# Fitting a nanobody to a Hyphomicrobium GFA family protein

The surface this nanobody covers is a patch of strands and loops on a GFA family protein from an unclassified Hyphomicrobium. It mixes prolines and other nonpolar side chains with polar and acidic groups.

Target sequence: MADAFASGGCLCGEVTFTAAAPPIVMSQCHCTDCQRVSGGGHLSVARFKRDDIAIKGQPKTHAIRADSGNVITRHFCPTCGSRLFSETTGRPGIIGVMAGAFDDNSWFQPEMIIFKRSQPLWDITTCDVPGYQTLPPPI

Starting nanobody: QVQLQESGGGLVQPGGSLRLSCAASGSISRLNMMGWYRQPPGKQREWVATITRSGRLIYADSVKGRFAISRDNAKNTVYLQMNDLKPEDTAVYYCNALRLGVSSWGQGTQVTVSS

Computed backbone of the complex, before any changes:
């Protein structure tokens, strides 16, 4: 595999991907949708330019309209159920990749933790990064 | 917002070496990722090397073993040591920093490897 920053895939191996360049943002989210999607107390996501991610295999999708009016599309392996990617119409050209889907995720370091108001008491995070009750201020 | 300024580019013969520097306007010790990209003539910008906050070093396969990224937090500077340079390394080299979801880019420094 030439010139890949990282690679990964689902549990069963039927869906794989490579990232040609580093992520543009890394975060953790504790909102209740992210808890349901991850099956834990938060979702850990690295976001990339869509053009940097090459996908092999046929992930299935599920799309939901968020309160903002944006459509959030989540991608998962239809065979093993692994959650892999997310996209939103609110960030065109950007794809989120679940941190747990990478073969080696030792580079993953969240820059922010969002929706802390929904963080369960049992879900303790140790990252020394800005935390927000909902979302960070616009940049 | 972090401002970045590259230096150290120039003309070098094949097999030669150059060291690029990227000076930042503020502290770099807490930035999750800094790195180098390059844009060869007539091609799209491509990733070269990354250093993470924890000090992990990650390289594109085309430069592994020849290039070394490093940083000096006291000087707020990231370096790219480029050895065994080849004509295909000719490009404008850009420094990049990621802070709170915002990428900052320098203006670039030209590296030319004559053949």
């Amino acid at each position: 595999m030439a010139d890949a920053f990282a690679s990964g895939g689902c549990l069963c191996g039927e869906v794989t991907f490579t990232a040609a360049a580093p992520p543009i943002v890394m975060s953790q989210c504790h909102c209740t949708d992210c808890q349901r999607v991850s099956g834990g107390g938060h979702l850990s996501v690295a976001r990339f330019k869509r053009d940097d991610i090459a996908i092999k295999g046929q992930p299935k999708t599920h799309a939901i309209r968020a309160d903002s009016g944006n459509v959030i599309t989540r991608h998962f392996c239809p065979t093993c159920g692994s959650r892999l990617f997310s996209e939103t119409t609110g960030r065109p050209g950007i794809i989120g990749v679940m941190a747990g889907a990478f073969d080696d995720n030792s580079w993953f370091q969240p820059e922010m933790i969002i929706f802390k108001r929904s963080q369960p008491l049992w879900d303790i995070t140790t990252c020394d990064v800005p935390g927000y009750q909902t979302l960070p201020p616009p940049i | 917002q972090v401002q970045l300024q590259e230096s150290g580019g120039g003309l070098v013969q094949p097999g030669g070496s150059l060291r690029l520097s990227c000076a930042a306007s503020g502290s770099i010790s807490r930035l999750n990722m800094m790195g180098w990209y390059r844009q060869p003539p007539g091609k799209q910008r491509e990733w070269v090397a990354t250093i993470t906050r924890s000090g992990r070093l990650i390289y594109a396969d085309s430069v592994k073993g020849r290039f070394a990224i490093s940083r000096d937090n006291a000087k707020n500077t990231v370096y790219l040591q480029m050895n065994d340079l080849k004509p295909e390394d000719t490009a404008v080299y850009y420094c990049n920093a990621l802070r709170l979801g915002v990428s900052s880019w320098g203006q670039g420094t030209q590296v030319t490897v004559s053949s």

The structures, and every verdict on whether a change helps, harms or preserves binding, are computed rather than measured. Residues are numbered sequentially along each chain, not by an antibody scheme.

At the outset, the binder uses its framework as well as its three CDR loops. Framework W47 lies against target A4, F5, A21 and P22, while CDR1 reaches target P23 and M26, CDR2 meets target S106 and Q109, and CDR3 touches target I24 and E111. Each trial makes changes to the best binder so far, called the parent sequence.

## Trial 1: L98I

Q: Can L98I be regarded as beneficial for engaging the target?

A: Yes, it is predicted to be beneficial. Leucine at this CDR3 position touches target I24 and E111, whereas isoleucine touches only I24. Binder G101 trades its hydrogen bond to target E111 for a backbone-to-backbone bond with target I24, and the backbone of binder S54 gains a bond to target Q109. Isoleucine branches close to the main chain, which may settle the loop against the target's strand. L98I is carried forward.

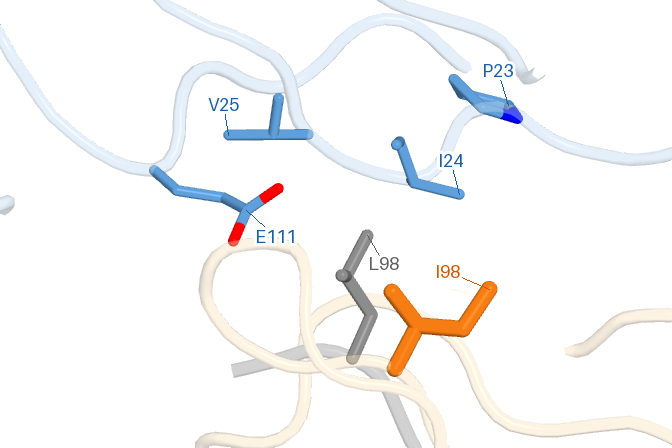
L98I beside target P23, I24, V25 and E111, with the old side chain gray, the new one orange and target residues blue. Throughout, dashed lines are the polar contacts of just the one model drawn; only those that persist from model to model count as bonds in the text.

## Trial 2: N32A+M33F

Q: What does N32A+M33F do to affinity for the target?

A: It raises the predicted affinity. In CDR1, alanine keeps the contact that asparagine makes with target E111. Phenylalanine retains methionine's contacts with target P23 and M26 and extends to target F5 and P22. A flat aromatic ring plausibly suits this nonpolar, proline-rich surface, although the gain cannot be assigned to either change alone. Both join the parent sequence.

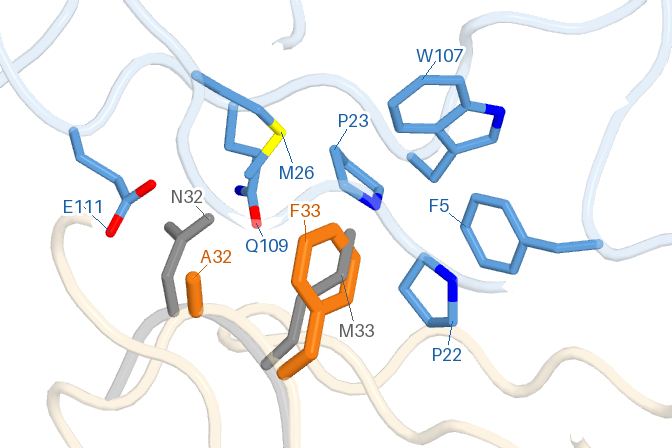
N32A+M33F with target F5, P22, P23, M26 and E111.

## Trial 3: S54P

Q: Would S54P make the nanobody bind any differently from the parent sequence?

A: Yes, it is expected to bind more weakly. Serine in CDR2 only grazes target Q109, while proline rests against it. That added contact does not explain the loss, though proline's restricted backbone may be a factor. Serine stays.

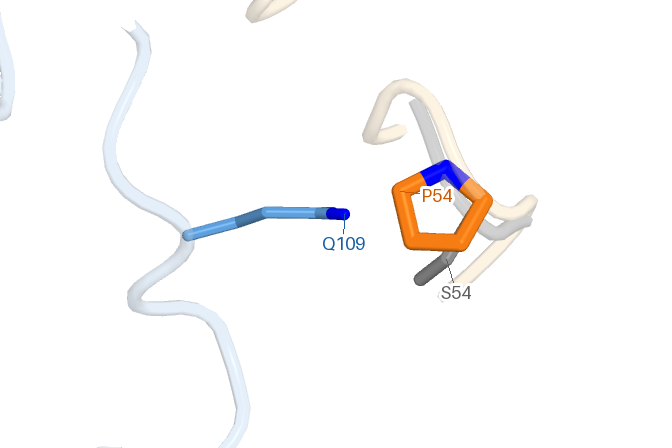
S54P beside target Q109.

## Trial 4: L100P+V102I

Q: How does the L100P+V102I variant bind compared with the parent sequence?

A: Far more weakly, by prediction. In the parent's CDR3, L100 lies against target E111 and hydrogen-bonds to it through the backbone, while V102 brushes target I24. The variant cannot be placed reliably on the target. Proline lacks a backbone NH and could disrupt the bond to target E111, but its effect is not separated from that of V102I. Neither is kept.

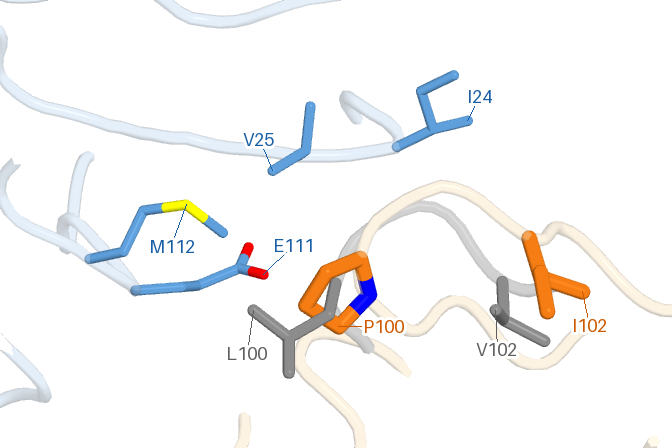
L100P+V102I with target I24, V25, E111 and M112.

## Trial 5: T52Y+R99H

Q: Up, down or flat: how does T52Y+R99H affect binding?

A: Predicted binding goes sharply down. Both original residues make only glancing contact, T52 in CDR2 with target W107 and Q109, and R99 in CDR3 with target E111. Tyrosine might crowd the interface, and histidine largely gives up a positive charge near an acid, but no dependable bound structure emerges to check either idea. The parent sequence stands.

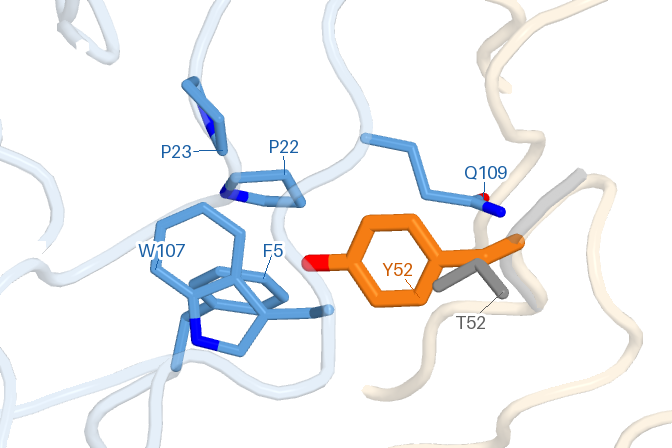
T52Y, with the variant laid onto the earlier design's pose, near target F5, P22, P23, W107 and Q109.

## Trial 6: I98R+R99F

Q: What does I98R+R99F do to the strength of the complex?

A: It greatly weakens the modelled complex. Binder R98 still touches target I24 and adds a hydrogen bond to the backbone of target P23, while F99, like the arginine it replaces, skims target E111. However, binder G101 loses its backbone bond with target I24, and binder T50 loses contact with target F5. The pair seems to unseat CDR3, and it is dropped.

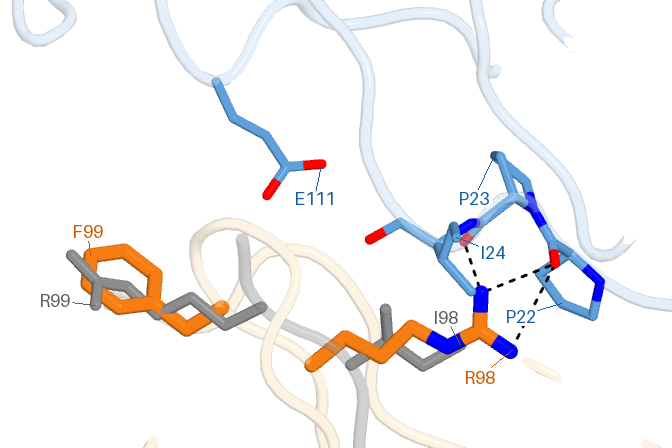
I98R+R99F with target P22, P23, I24 and E111.

## Trial 7: F33Y+R53G

Q: Is F33Y+R53G beneficial for engaging the target?

A: No, it is computed to be detrimental. Binder Y33 gains a hydrogen bond to the backbone of target W107 but loses target F5. In CDR2, glycine keeps arginine's faint contact with target Q109 and drops the one with target V129. Binder R99 also replaces A32 against target E111. The new bond may not repay the cost of burying a hydroxyl, or glycine may loosen the loop. Neither change is retained.

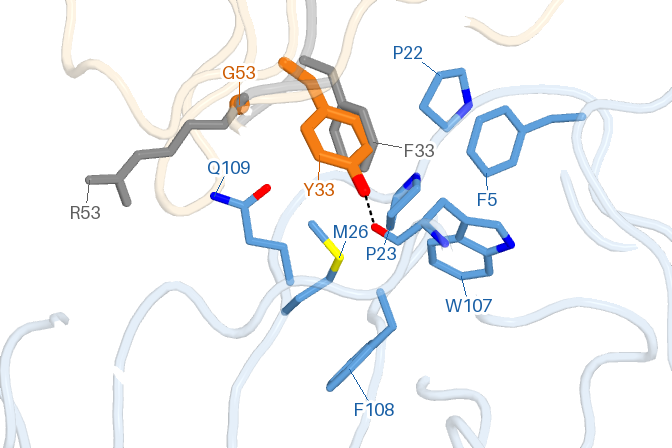
F33Y+R53G with target F5, P22, P23, M26, W107 and Q109.

## Trial 8: S54L+R99L

Q: What does S54L+R99L do to the binder's affinity?

A: It lowers the predicted affinity substantially. Binder L54 rests on target Q109 and forms a backbone hydrogen bond to it, while position 99 remains scarcely in touch with target E111. Elsewhere, binder F33 parts from target F5, and framework Y37 from target A21. The local gain may come at the expense of nonpolar packing, and losing arginine's charge could also matter. The pair is set aside.

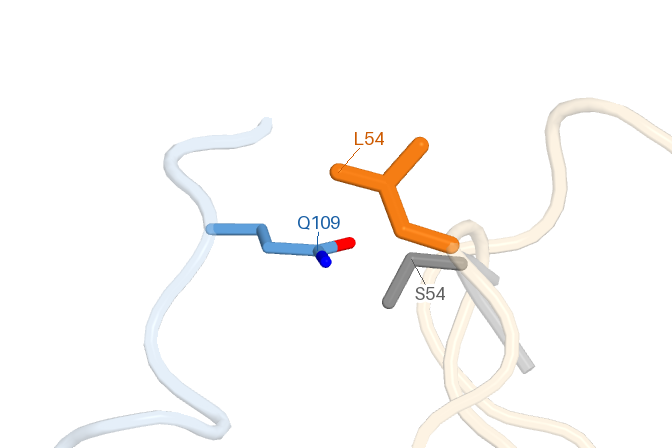
S54L beside target Q109.

## Trial 9: F33M+L100V

Q: Would F33M+L100V leave binding any different from that of the parent sequence?

A: Yes, binding is expected to be much weaker. Methionine at binder position 33 keeps target P22, P23 and M26 but misses target F5, which binder T50 also loses. Valine preserves the backbone bond to target E111 without leucine's packing there. Both side chains are smaller, so a looser fit is a reasonable inference. F33 and L100 remain in the binder.

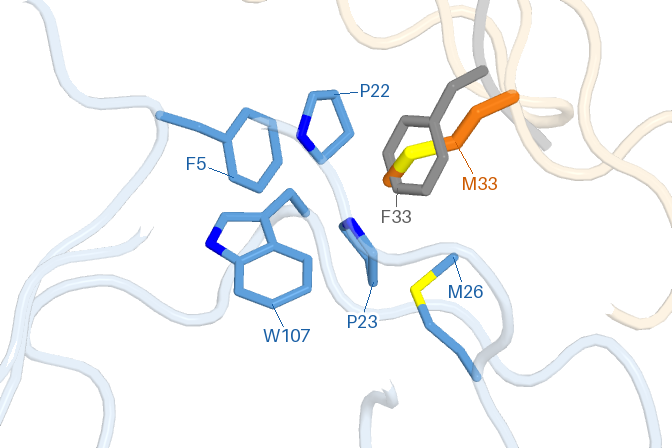
F33M with target F5, P22, P23, M26 and W107.

## Trial 10: T50Y+I98L

Q: How does binding by T50Y+I98L compare with the parent sequence?

A: It is predicted to be far weaker, with no trustworthy bound arrangement. In the parent, T50 of CDR2 fits against target F5 and P22, and I98 against target I24. I98L undoes an earlier gain, but the starting design docks with leucine there, which suggests that tyrosine is too bulky for position 50. Both changes are discarded.

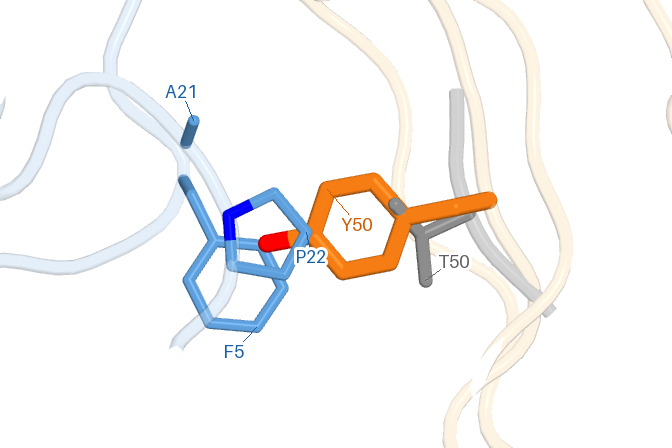
T50Y, with the variant laid onto the earlier design's pose, near target F5, A21 and P22.

## Trial 11: L31Y+S103E

Q: Does L31Y+S103E send binding up or down, or leave it flat?

A: Up, according to the prediction. Position 31 in CDR1 makes no lasting target contact as either leucine or tyrosine. Serine at 103 in CDR3 makes none either, but glutamate forms a salt bridge with target K49. This charge pairing is the likelier explanation, although an indirect contribution from the tyrosine cannot be excluded. Both changes enter the parent sequence.

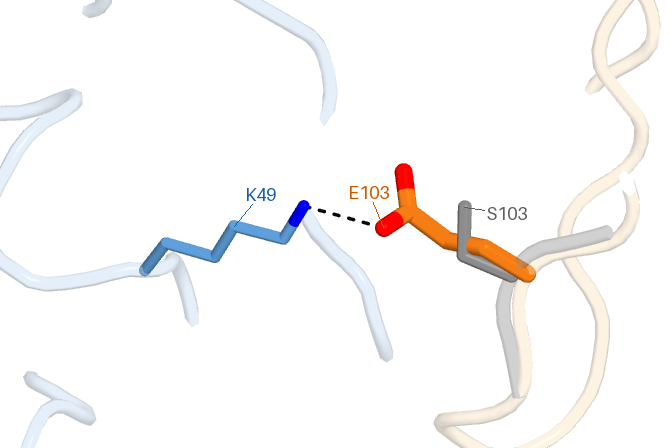
S103E beside target K49.

## Trial 12: A32N+R99L

Q: What happens to the strength of the complex with A32N+R99L?

A: The modelled complex weakens. Binder N32 keeps alanine's contact with target E111, adds a hydrogen bond to it and reaches target M26. Position 99 only grazes target E111, before and after. These contacts do not account for the decline, though removing a positive charge near that glutamate might. The parent sequence is unchanged.

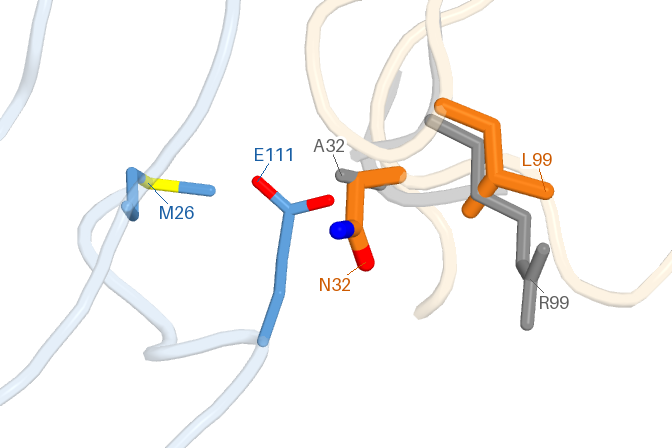
A32N+R99L with target M26 and E111.

## Trial 13: F33Y+L100M

Q: Can F33Y+L100M be considered beneficial for binding?

A: No, it is predicted to be strongly detrimental. In the present parent, F33 touches target P22, P23 and M26. Tyrosine keeps these and bonds to the backbone of target W107, while methionine reproduces leucine's packing and backbone bond at target E111. No lost contact explains the drop; a buried hydroxyl or methionine's flexibility could be costly. Neither change is adopted.

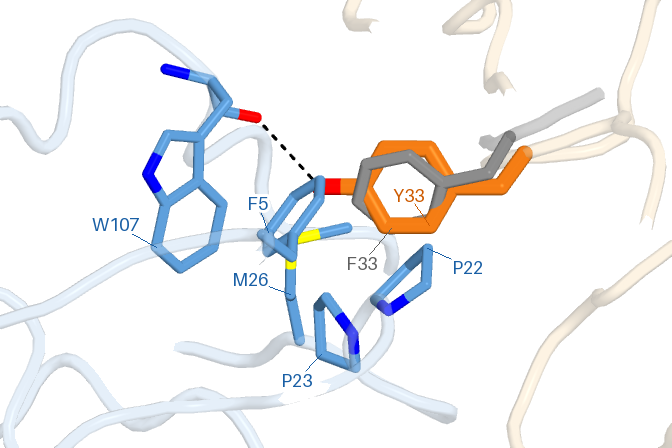
F33Y with target F5, P22, P23, M26 and W107.

## Trial 14: S54P

Q: What does S54P do to affinity in the present parent sequence?

A: Nothing meaningful, as the computed affinity holds steady. Proline again turns serine's light touch on target Q109 into fuller contact, without benefit. The same change is unfavorable in trial 3, before L31Y+S103E, so its effect may depend on the surrounding sequence. The binder keeps serine.

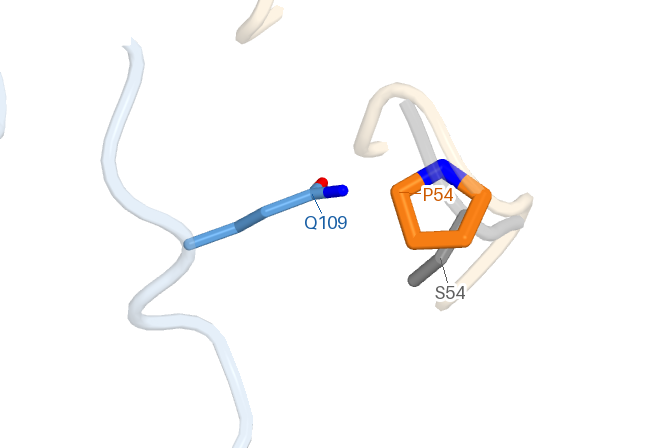
S54P next to target Q109.

## Trial 15: F33Y+E103Q

Q: Would the F33Y+E103Q variant bind any differently from the parent sequence?

A: Yes, it is expected to bind much more weakly. Neutral glutamine gives up the salt bridge with target K49 and lies against target I24 instead. Binder Y33 again bonds to the backbone of target W107, and binder S54 gains a hydrogen bond to target Q109. The result fits a useful role for the salt bridge, but F33Y may share the blame. Both are rejected.

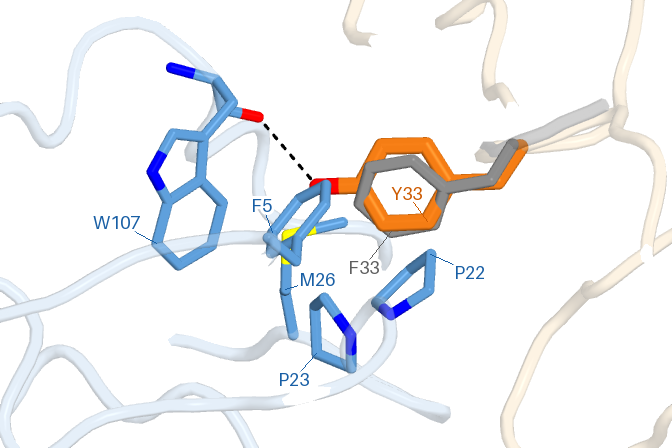
F33Y among target F5, P22, P23, M26 and W107.

## Trial 16: F33Y+L57T

Q: How tightly does F33Y+L57T bind relative to the parent sequence?

A: Far less tightly, as modelled. Position 57 in CDR2 has no persistent target contact with either side chain. Binder Y33 keeps the ring's packing and adds its bond to target W107, while binder S54 bonds to target Q109. The contacts offer no clear cause. The recurring losses cast suspicion on tyrosine, although L57T could affect the binder's own structure. The parent sequence is retained.

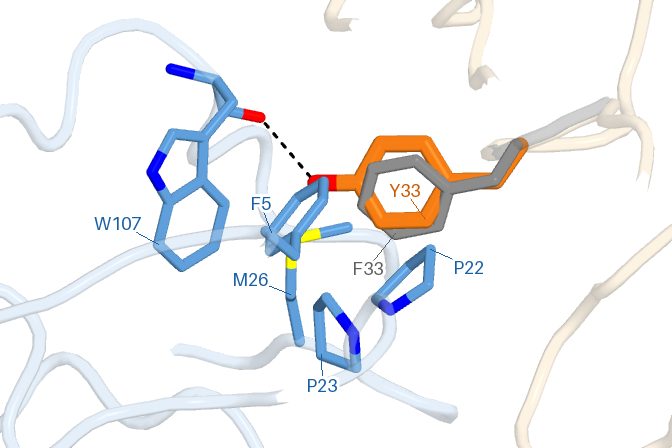
F33Y near target F5, P22, P23, M26 and W107.

## Trial 17: F33Y+I98R

Q: Up, down or flat: where does F33Y+I98R take binding?

A: Steeply down, in the prediction. Both new side chains keep the old packing and add hydrogen bonds to the target backbone, tyrosine at W107 and arginine at P23. Binder S54 also bonds to target Q109. Meanwhile, binder Y37 loses target A21, and binder I58 loses target W107. Polar additions appear to be a poor trade for this nonpolar contact, and neither change is kept.

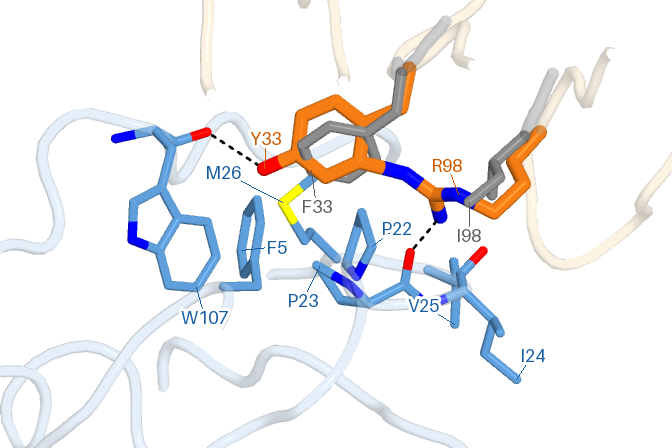
F33Y+I98R with target F5, P22, P23, I24, M26 and W107.

## What this target wants from a binder

The best design carries L31Y+N32A+M33F+L98I+S103E. It is predicted to bind far better than the starting nanobody, with a confidently modelled interface.

Final sequence: QVQLQESGGGLVQPGGSLRLSCAASGSISRYAFMGWYRQPPGKQREWVATITRSGRLIYADSVKGRFAISRDNAKNTVYLQMNDLKPEDTAVYYCNAIRLGVESWGQGTQVTVSS

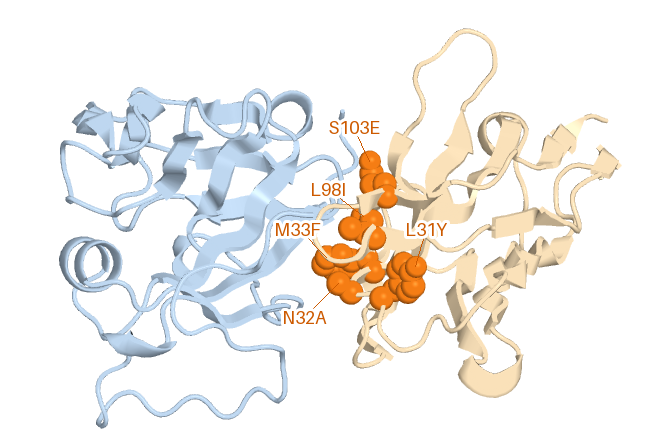
The whole final complex, with the target pale blue, the binder pale orange and side chains that differ from the start as orange spheres.

The predictions favor close, largely nonpolar cover over target F5, A21 through I24, and M26. The binder supplies it with phenylalanine at 33 beside a small alanine at 32, isoleucine at 98 and a compact threonine at 50. Binder Y37, W47 and I58 complete this cover, while R56 hydrogen-bonds to target S106 and framework residues 60 to 62 meet target D3, though no trial varies these positions.

In CDR3, the favored arrangement has binder L100 against target E111, the backbone of binder G101 paired with target I24, and an acidic side chain at 103 facing target K49. Arginine at 99 seems worth keeping despite its slight contact, since every variant replacing it fares worse, always alongside another change.

The predictions disfavor variants with tyrosine at binder position 33, arginine at 98, a bulky ring at 50 or 52, or proline, valine or methionine at 100, although all of this evidence comes from paired changes. Extra hydrogen bonds and closer contact with target Q109 are no guarantee of better predicted binding. The favored designs preserve the nonpolar fit and the CDR3 backbone bonds, and add a complementary charge beside them.